# Side-chain replacements in an antibody Fv against a DUF4160 protein

The target was a DUF4160 domain-containing protein from the FCB group.

Target sequence: MPTLLILFGLRFYFYSNDHEPFHIHVESSDGIAKYGIENGEVLLIKNEGLKIKDLKLAESIIEENKEIFEKEWNRFFGKDA

Starting Fv, numbered sequentially along each chain: VH: QVQLVQSGAEVKKPGASVKVSCKAFGYTFTDHGMHWVRQAPGQGLEWVGWISPEYGKTNYAQKFQGRVTMTRDTSISTAYMELSRLRSDDTAVYYCARLAKWYNIFAIWGQGTMVTVSS VL: DIQMTQSPSSVSASVGDRVTIACRASESVDDDLNWYQQRPGKAPQLLIYAADTLESGVPSRFSGSGSGTDFTLTINSLQPEDFATYYCQQRDNGVYTFGGGTKLEIK

Structure prediction before any mutation:
């Protein structure tokens, strides 16, 4: 559950059970959303309550930081670390 | 087809507890938040709370804090709502409702479960 | 928590009439306001979301308007199937609130 970034009331993090393809989880006081990256594109996988404006903002932040987030994901879930 | 199927009607005495189930069909259970809404006879809709099926995170309306517990079993795509220390004014139809992926809307509802609390 | 006030609590009308139902929020909800229809003995059904967007399959005689705190549902040329109870609904800080409902009865 490492937090990657807290910005504009949005918390970006990995979920501790993520052994699957790279996912970013985004939490606010309104709920939780889940994003993935497929073919270099940020993709909303699910939304459990985030407002549309916050979904768009989260997408932009992930797009700007996807390489850093992927590097941190690989470091966190890296084998034999 | 997407649907939510709830457990059958319950009759309870004051002070007891009730646990209502809501089984999901036709979609990935963990992709949508599950909400509970109740309606007393002749009254309006009242939001009780919600649970995230994937994360288990819950949020309850203040009125129900300390009396309601929402859980789920992802292996059978089923959500549960348990209400304790029942009173006569808890008599209501209890609905489960699925939160849409976009917008905070309830487009899919269960059929409702009548819970009657009487002495 | 944001409180939602619907008015009127009930209205009698005839087939073909135009009816307007109001919903007021105690604080701004921007355009995050939805309308539901509930027929007796049935679960509620979504009519309008984001204040003014009709759900798929909803007849064009239904319309929604408003933003901030004051919202309106309008039904033009009432049909027999429109006699039901109508609820507004909003969400703020993960808390969902319905209005008290407006019962639309046949005159």
């Amino acid at each position: 559950m490492p937090t990657l970034l807290i910005l504009f009331g949005l918390r970006f993090y990995f979920y501790s059970n993520d052994h699957e393809p790279f996912h970013i989880h985004v939490e606010s006081s309104d709920g939780i959303a889940k994003y993935g990256i497929e073919n270099g594109e940020v993709l909303l996988i699910k939304n459990e309550g985030l407002k549309i404006k916050d979904l768009k903002l989260a997408e932009s932040i992930i797009e700007e930081n996807k390489e850093i987030f992927e590097k941190e994901w690989n470091r966190f879930f890296g084998k034999d670390a | 087809q997407v649907q939510l199927v709830q457990s059958g009607a319950e009759v309870k005495k004051p002070g007891a507890s009730v646990k209502v189930s809501c089984k999901a069909f036709g979609y990935t259970f963990t992709d949508h938040g599950m909400h509970w809404v109740r309606q007393a006879p002749g009254q309006g809709l009242e939001w009780v709370g919600w649970i995230s099926p994937e994360y288990g995170k819950t949020n309850y309306a203040q009125k129900f804090q300390g009396r309601v517990t929402m859980t789920r079993d992802t292996s059978i795509s089923t959500a549960y709502m348990e209400l304790s220390r029942l009173r006569s004014d808890d008599t209501a139809v209890y609905y489960c409702a699925r939160l849409a992926k976009w917008y905070n809307i309830f487009a899919i509802w269960g059929q409702g479960t009548m819970v009657t609390v009487s002495s | 928590d944001i409180q939602m006030t619907q008015s009127p609590s009930s209205v009698s009308a005839s087939v073909g009439d135009r009816v307007t139902i109001a919903c007021r929020a105690s604080e701004s909800v921007d355009d995050d306001l939805n309308w539901y229809q509930q027929r007796p003995g049935k679960a509620p059904q979504l009519l309008i979301y984001a204040a003014d967007t009709l759900e798929s399959g909803v007849p064009s005689r239904f319309s929604g308007s408003g933003s901030g705190t004051d919202f309106t549902l309008t039904i033009n040329s009432l049909q027999p199937e429109d006699f039901a109870t109508y609820y507004c609904q909003q969400r703020d800080n993960g808390v969902y609130t319905f209005g008290g409902g407006t019962k639309l009865e046949i005159k």

All structures and outcomes here came from computational prediction, and none was measured in an assay.

## 1. Heavy K101F

The CDR-H3 replacement K101F was predicted to be tolerated, and the starting design remained the template. Heavy Lys101 had rested against target Leu44 and Lys46, hydrogen-bonding to the Leu44 backbone. Phenylalanine lost that bond but lay against target Ile45 and Lys46, perhaps an even trade, while its backbone still bonded to target Asn47.

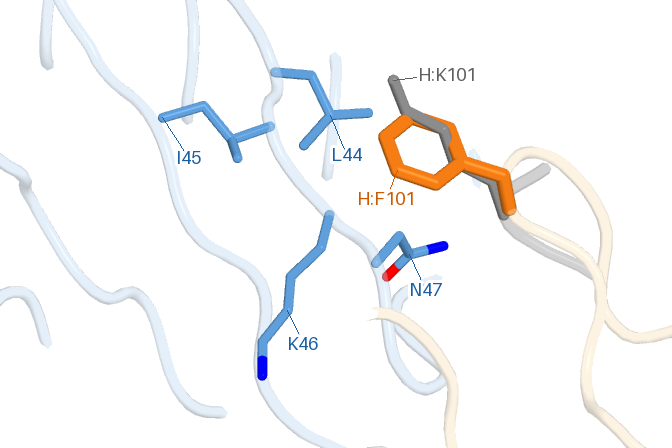
Heavy K101F beside target Leu44 to Asn47, with the old side chain gray, the new one orange and target residues blue. In every panel, a dashed line is a polar contact in that particular model; only those that persist from model to model count as bonds in the text.

## 2. Heavy N104S

Computed binding went up with N104S in CDR-H3, and this mutant became the template. Asparagine had touched target Gly49, whereas serine had no persistent partner. Elsewhere, heavy Glu54 gained packing against target Lys46. The smaller side chain may have let neighbouring residues settle more closely.

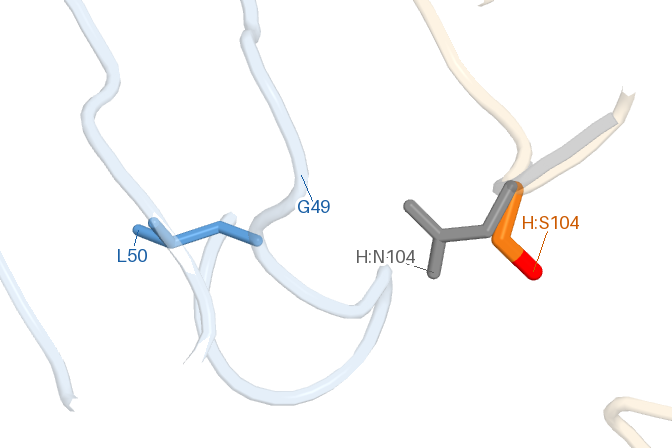
Heavy N104S near target Gly49 and Leu50.

## 3. Heavy E54R

E54R in CDR-H2 was predicted to be severely damaging. Glutamate had formed salt bridges with target Lys34 and Lys46. The mutant could not be placed reliably on the target, but a positive charge facing two lysines would be expected to turn attraction into repulsion.

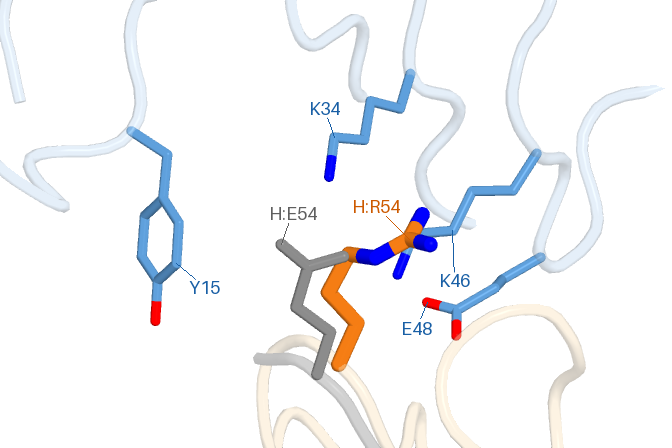
Heavy E54R, overlaid on the template's pose, with target Tyr15, Lys34, Lys46 and Glu48.

## 4. Heavy K101I

With K101I, computed binding went down. In this template the lysine side chain hydrogen-bonded to the backbone of target Ile45. Isoleucine kept only the bond from its own backbone to target Asn47 and, unlike phenylalanine, offered no packing that might compensate.

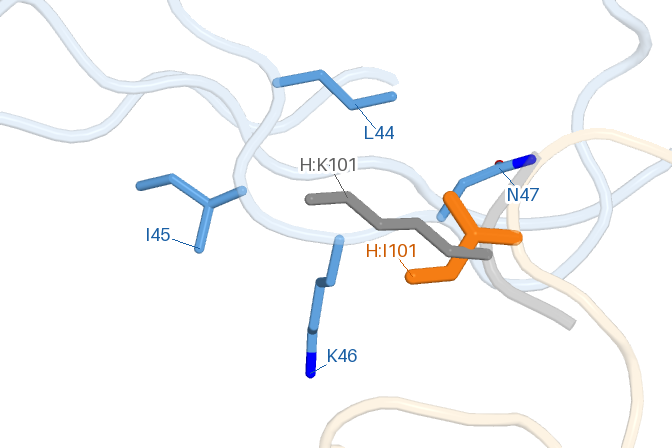
Heavy K101I alongside target Leu44 to Asn47.

## 5. Light N93H

The CDR-L3 replacement N93H lowered computed binding. Asparagine's hydrogen bond to target Ser29 gave way to simple packing, although the backbone bond to target Asp30 survived. Light Arg91 also came close to the like charge of target Lys51. Either change could have contributed.

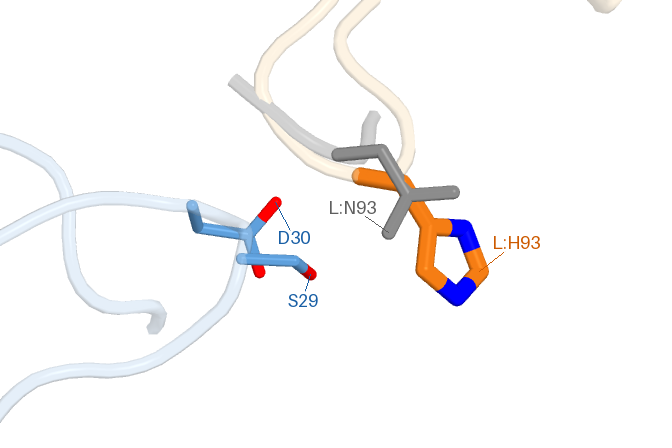
Light N93H with target Ser29 and Asp30.

## 6. Heavy S52H

Computed binding fell steeply with S52H in CDR-H2. Serine had hydrogen-bonded to target Glu48, and the mutant yielded no trustworthy model of the complex. An imidazole ring was probably too bulky for a site suited to a small hydroxyl group.

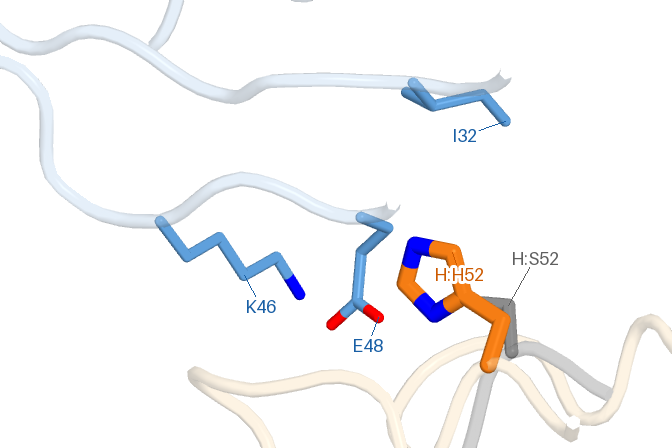
Heavy S52H among target Ile32, Lys46 and Glu48.

## 7. Light R91V

R91V in CDR-L3 left computed binding essentially unchanged and was not carried forward. Arginine had lain against target Lys51 and hydrogen-bonded to the backbones of target Gly49 and Leu50. Valine instead bonded to Lys51 through its backbone, and light Asp32 gained a salt bridge to that lysine. These gains seemingly offset the losses, which included heavy Glu54's packing against target Lys46.

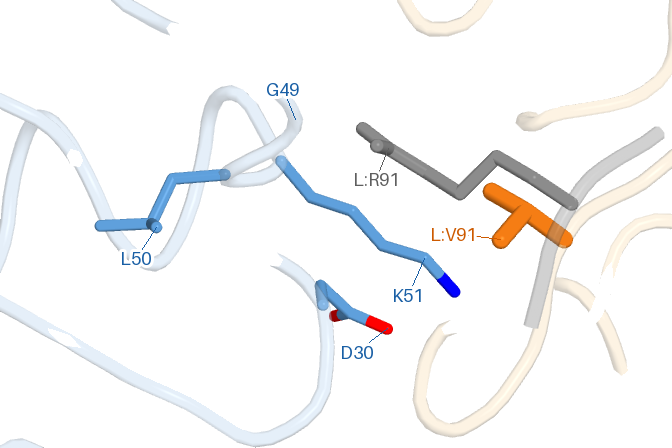
Light R91V beside target Asp30 and Gly49 to Lys51.

## 8. Heavy K101N

K101N was predicted to be tolerated, leaving the template as it was. The bond to target Ile45 disappeared, as did heavy Glu54's packing against target Lys46. Asparagine, however, leaned on Lys46 itself and added a side-chain bond to the backbone of target Asn47, plausibly making up the difference.

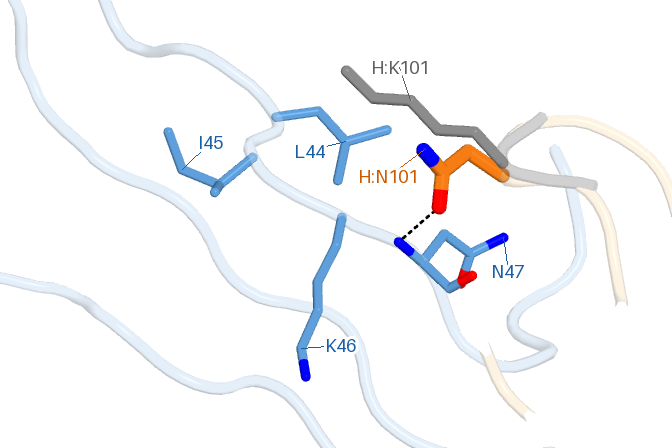
Heavy K101N next to target Leu44 to Asn47.

## 9. Light R91G

R91G sent computed binding sharply down. Arginine had engaged target Gly49, Leu50 and Lys51, but no dependable arrangement emerged for glycine. Because valine had been tolerated, the lost charge was an unlikely explanation on its own. The loop may have needed some side-chain bulk or a less flexible backbone.

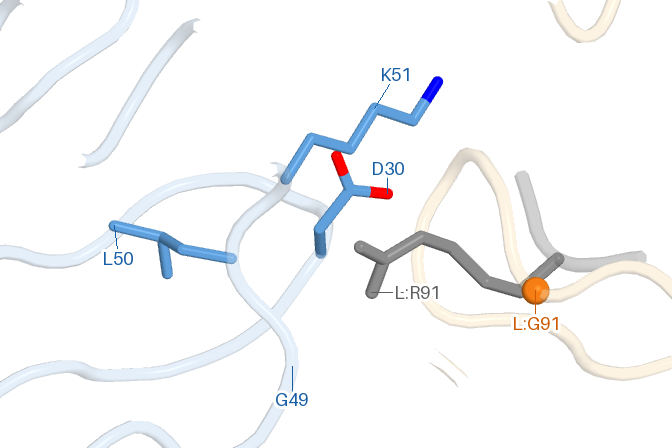
Light R91G, overlaid on the template's pose, with target Asp30 and Gly49 to Lys51.

## 10. Light D92R

Reversing a CDR-L3 charge with D92R was predicted to be damaging. Aspartate had formed a salt bridge with target Lys51, whereas arginine set a positive charge beside it, presumably repelling it. Heavy Lys57 also lost contact with target Ile32.

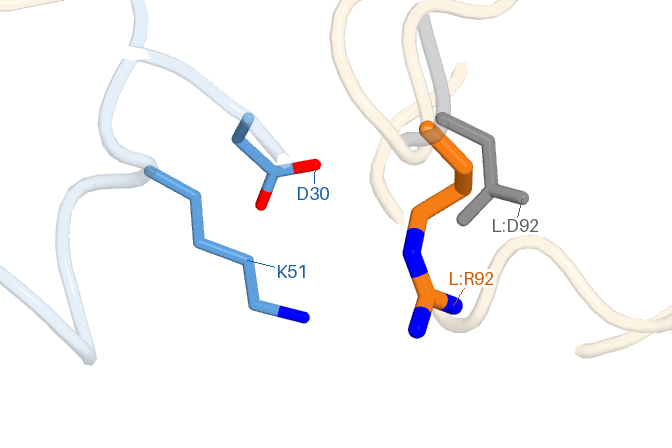
Light D92R near target Asp30 and Lys51.

## 11. Light D32N

Computed binding declined with D32N in CDR-L1. Both side chains only grazed target Lys51, so direct contacts did not explain the result. Neutralizing the aspartate may have removed a longer-range attraction to that lysine.

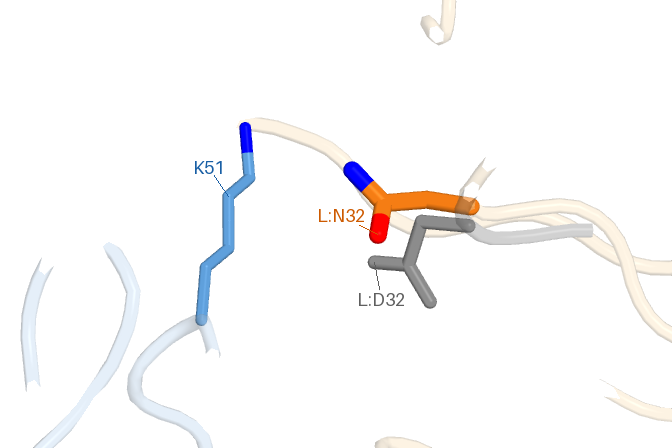
Light D32N and target Lys51.

## 12. Heavy W102Y

W102Y in CDR-H3 was predicted to be highly advantageous, and the mutant became the template. Tryptophan had packed only against target Leu44. Tyrosine kept that contact, reached target Lys46 and bonded through its backbone to target Asn47, although heavy Glu54 stopped packing against Lys46. The smaller ring apparently let the loop fit this strand better.

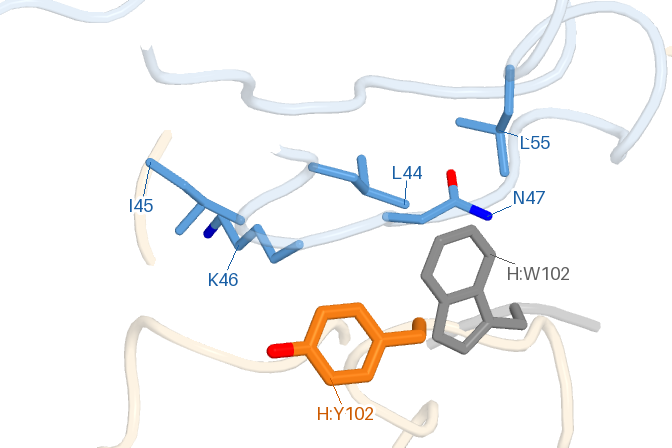
Heavy W102Y with target Leu44 to Asn47 and Leu55.

## 13. Light Y96T

The CDR-L3 replacement Y96T reduced computed binding. Tyrosine had merely brushed target Gly49, and threonine made no lasting contact. Light Arg91, however, exchanged its contacts with target Leu50 and Lys51 for a bond to the backbone of target Asp30, while heavy Trp50 met target Gly31. The ring may therefore have served to position its neighbours.

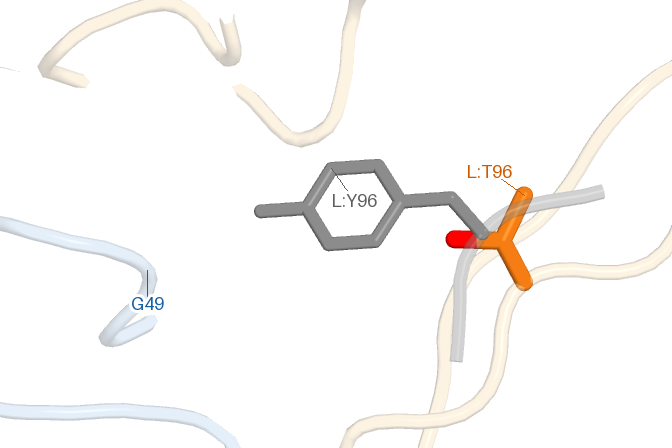
Light Y96T near target Gly49.

## 14. Heavy K57G

A large drop in computed binding followed K57G in CDR-H2. Lysine had paired with target Glu27 and lain against target Ile32, and glycine did neither. Contacts also shifted in CDR-H3, where heavy Tyr102 lost its bond to target Asn47. Both the charge and the long hydrocarbon stem of lysine probably mattered.

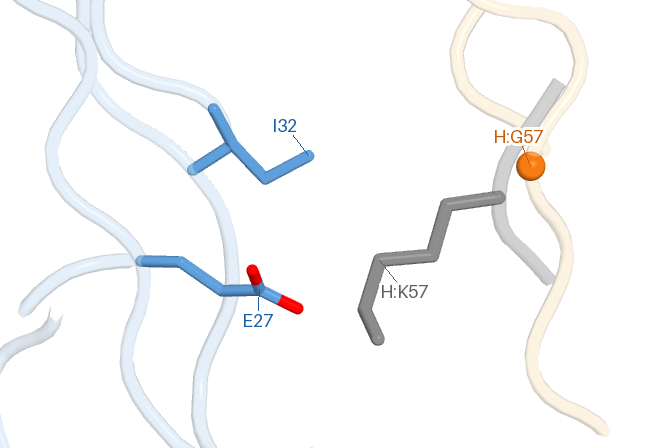
Heavy K57G with target Glu27 and Ile32.

## 15. Light D32E

D32E raised computed binding and was adopted into the template. Where aspartate had scarcely reached target Lys51, glutamate packed against target Lys51 and Ile52 and hydrogen-bonded to the Ile52 backbone. The extra methylene seemingly brought the same charge within reach of the helix. Heavy Tyr102 also gained packing against target Ile52 and Leu55, and the heavy Gly33 backbone bonded to target Glu48, while heavy Lys101 ceased packing against target Lys46.

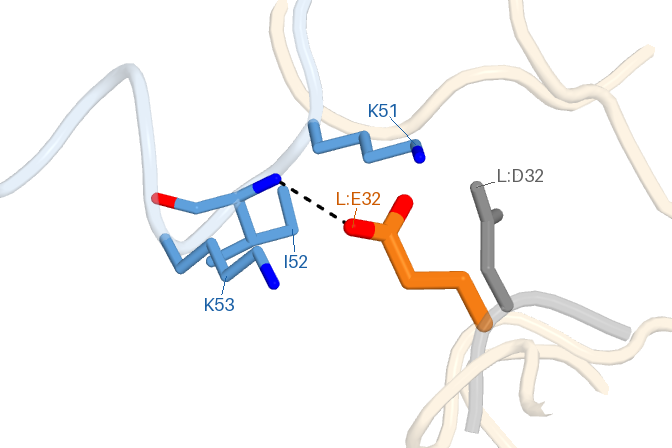
Light D32E beside target Lys51, Ile52 and Lys53.

## 16. Heavy S52R

S52R was predicted to be strongly damaging. Arginine gave up serine's bond to target Glu48 and lay against target Ile32. Despite new contacts with target Lys46 and Asn47 elsewhere, heavy Trp50 lost its packing against Glu48, heavy Glu54 its salt bridge to target Lys34, and heavy Thr30 its bond to Lys46. As with histidine, bulk was the likely cause.

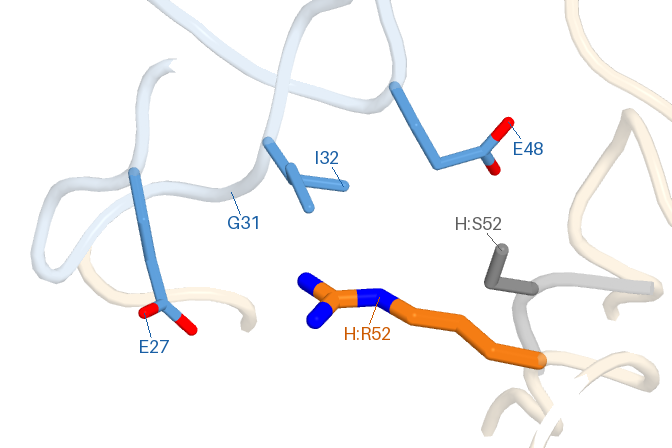
Heavy S52R among target Glu27, Gly31, Ile32 and Glu48.

## 17. Heavy S104F

Computed binding went down greatly with S104F. Serine had lightly touched target Asn47, Gly49 and Leu50. Phenylalanine found no stable partner, heavy Tyr102 lost its contacts with target Asn47 and Ile52, and heavy Gly33 lost its bond to target Glu48. Serine thus ranked above both asparagine and phenylalanine, suggesting that space here was limited.

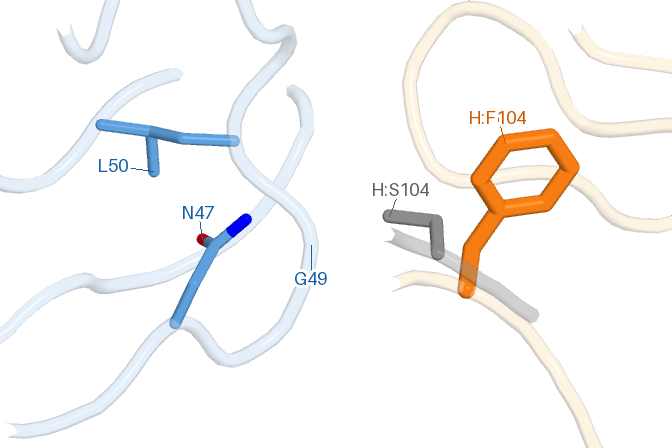
Heavy S104F near target Asn47, Gly49 and Leu50.

## What the target wants from a binder

The best design combined heavy N104S+W102Y with light D32E. Its computed binding was far above that of the starting Fv, and its interface was predicted with confidence.

Final Fv: VH: QVQLVQSGAEVKKPGASVKVSCKAFGYTFTDHGMHWVRQAPGQGLEWVGWISPEYGKTNYAQKFQGRVTMTRDTSISTAYMELSRLRSDDTAVYYCARLAKYYSIFAIWGQGTMVTVSS VL: DIQMTQSPSSVSASVGDRVTIACRASESVDDELNWYQQRPGKAPQLLIYAADTLESGVPSRFSGSGSGTDFTLTINSLQPEDFATYYCQQRDNGVYTFGGGTKLEIK

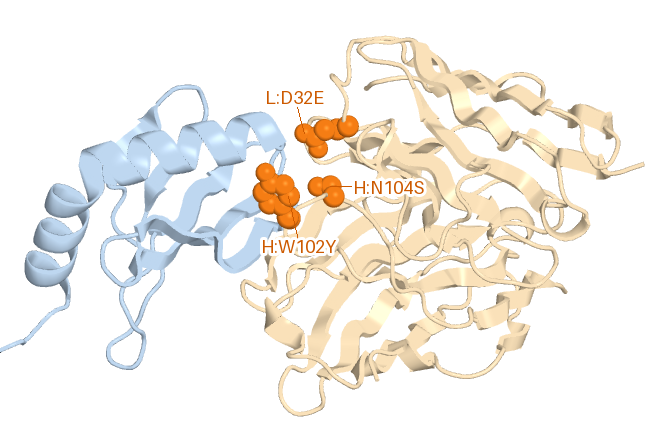
The final complex, with the target pale blue, the binder pale orange and side chains that differ from the start as orange spheres.

In CDR-H2, the predictions favored complementary charges around a small hydrogen-bond donor: heavy Glu54 facing target Lys34 and Lys46, heavy Lys57 facing target Glu27, and heavy Ser52 bonded to target Glu48. Heavy Trp50 and Tyr55 supplied aromatic contacts but were never varied.

In CDR-H3, they favored tyrosine at heavy 102, spanning target Leu44, Ile52 and Leu55, and a small residue at heavy 104. Heavy 101, which held target Asn47 through its backbone, accepted lysine, phenylalanine or asparagine more readily than isoleucine.

On the light chain, the preference was for acidic Glu32 and Asp92 around target Lys51, Asn93 bonding to target Ser29, and Tyr96 in apparent support. Light 91 accepted arginine or valine.

The predictions argued against reversing the charges that face target lysines, placing bulky residues at heavy 52 or 104, and cutting heavy 57 or light 91 down to glycine.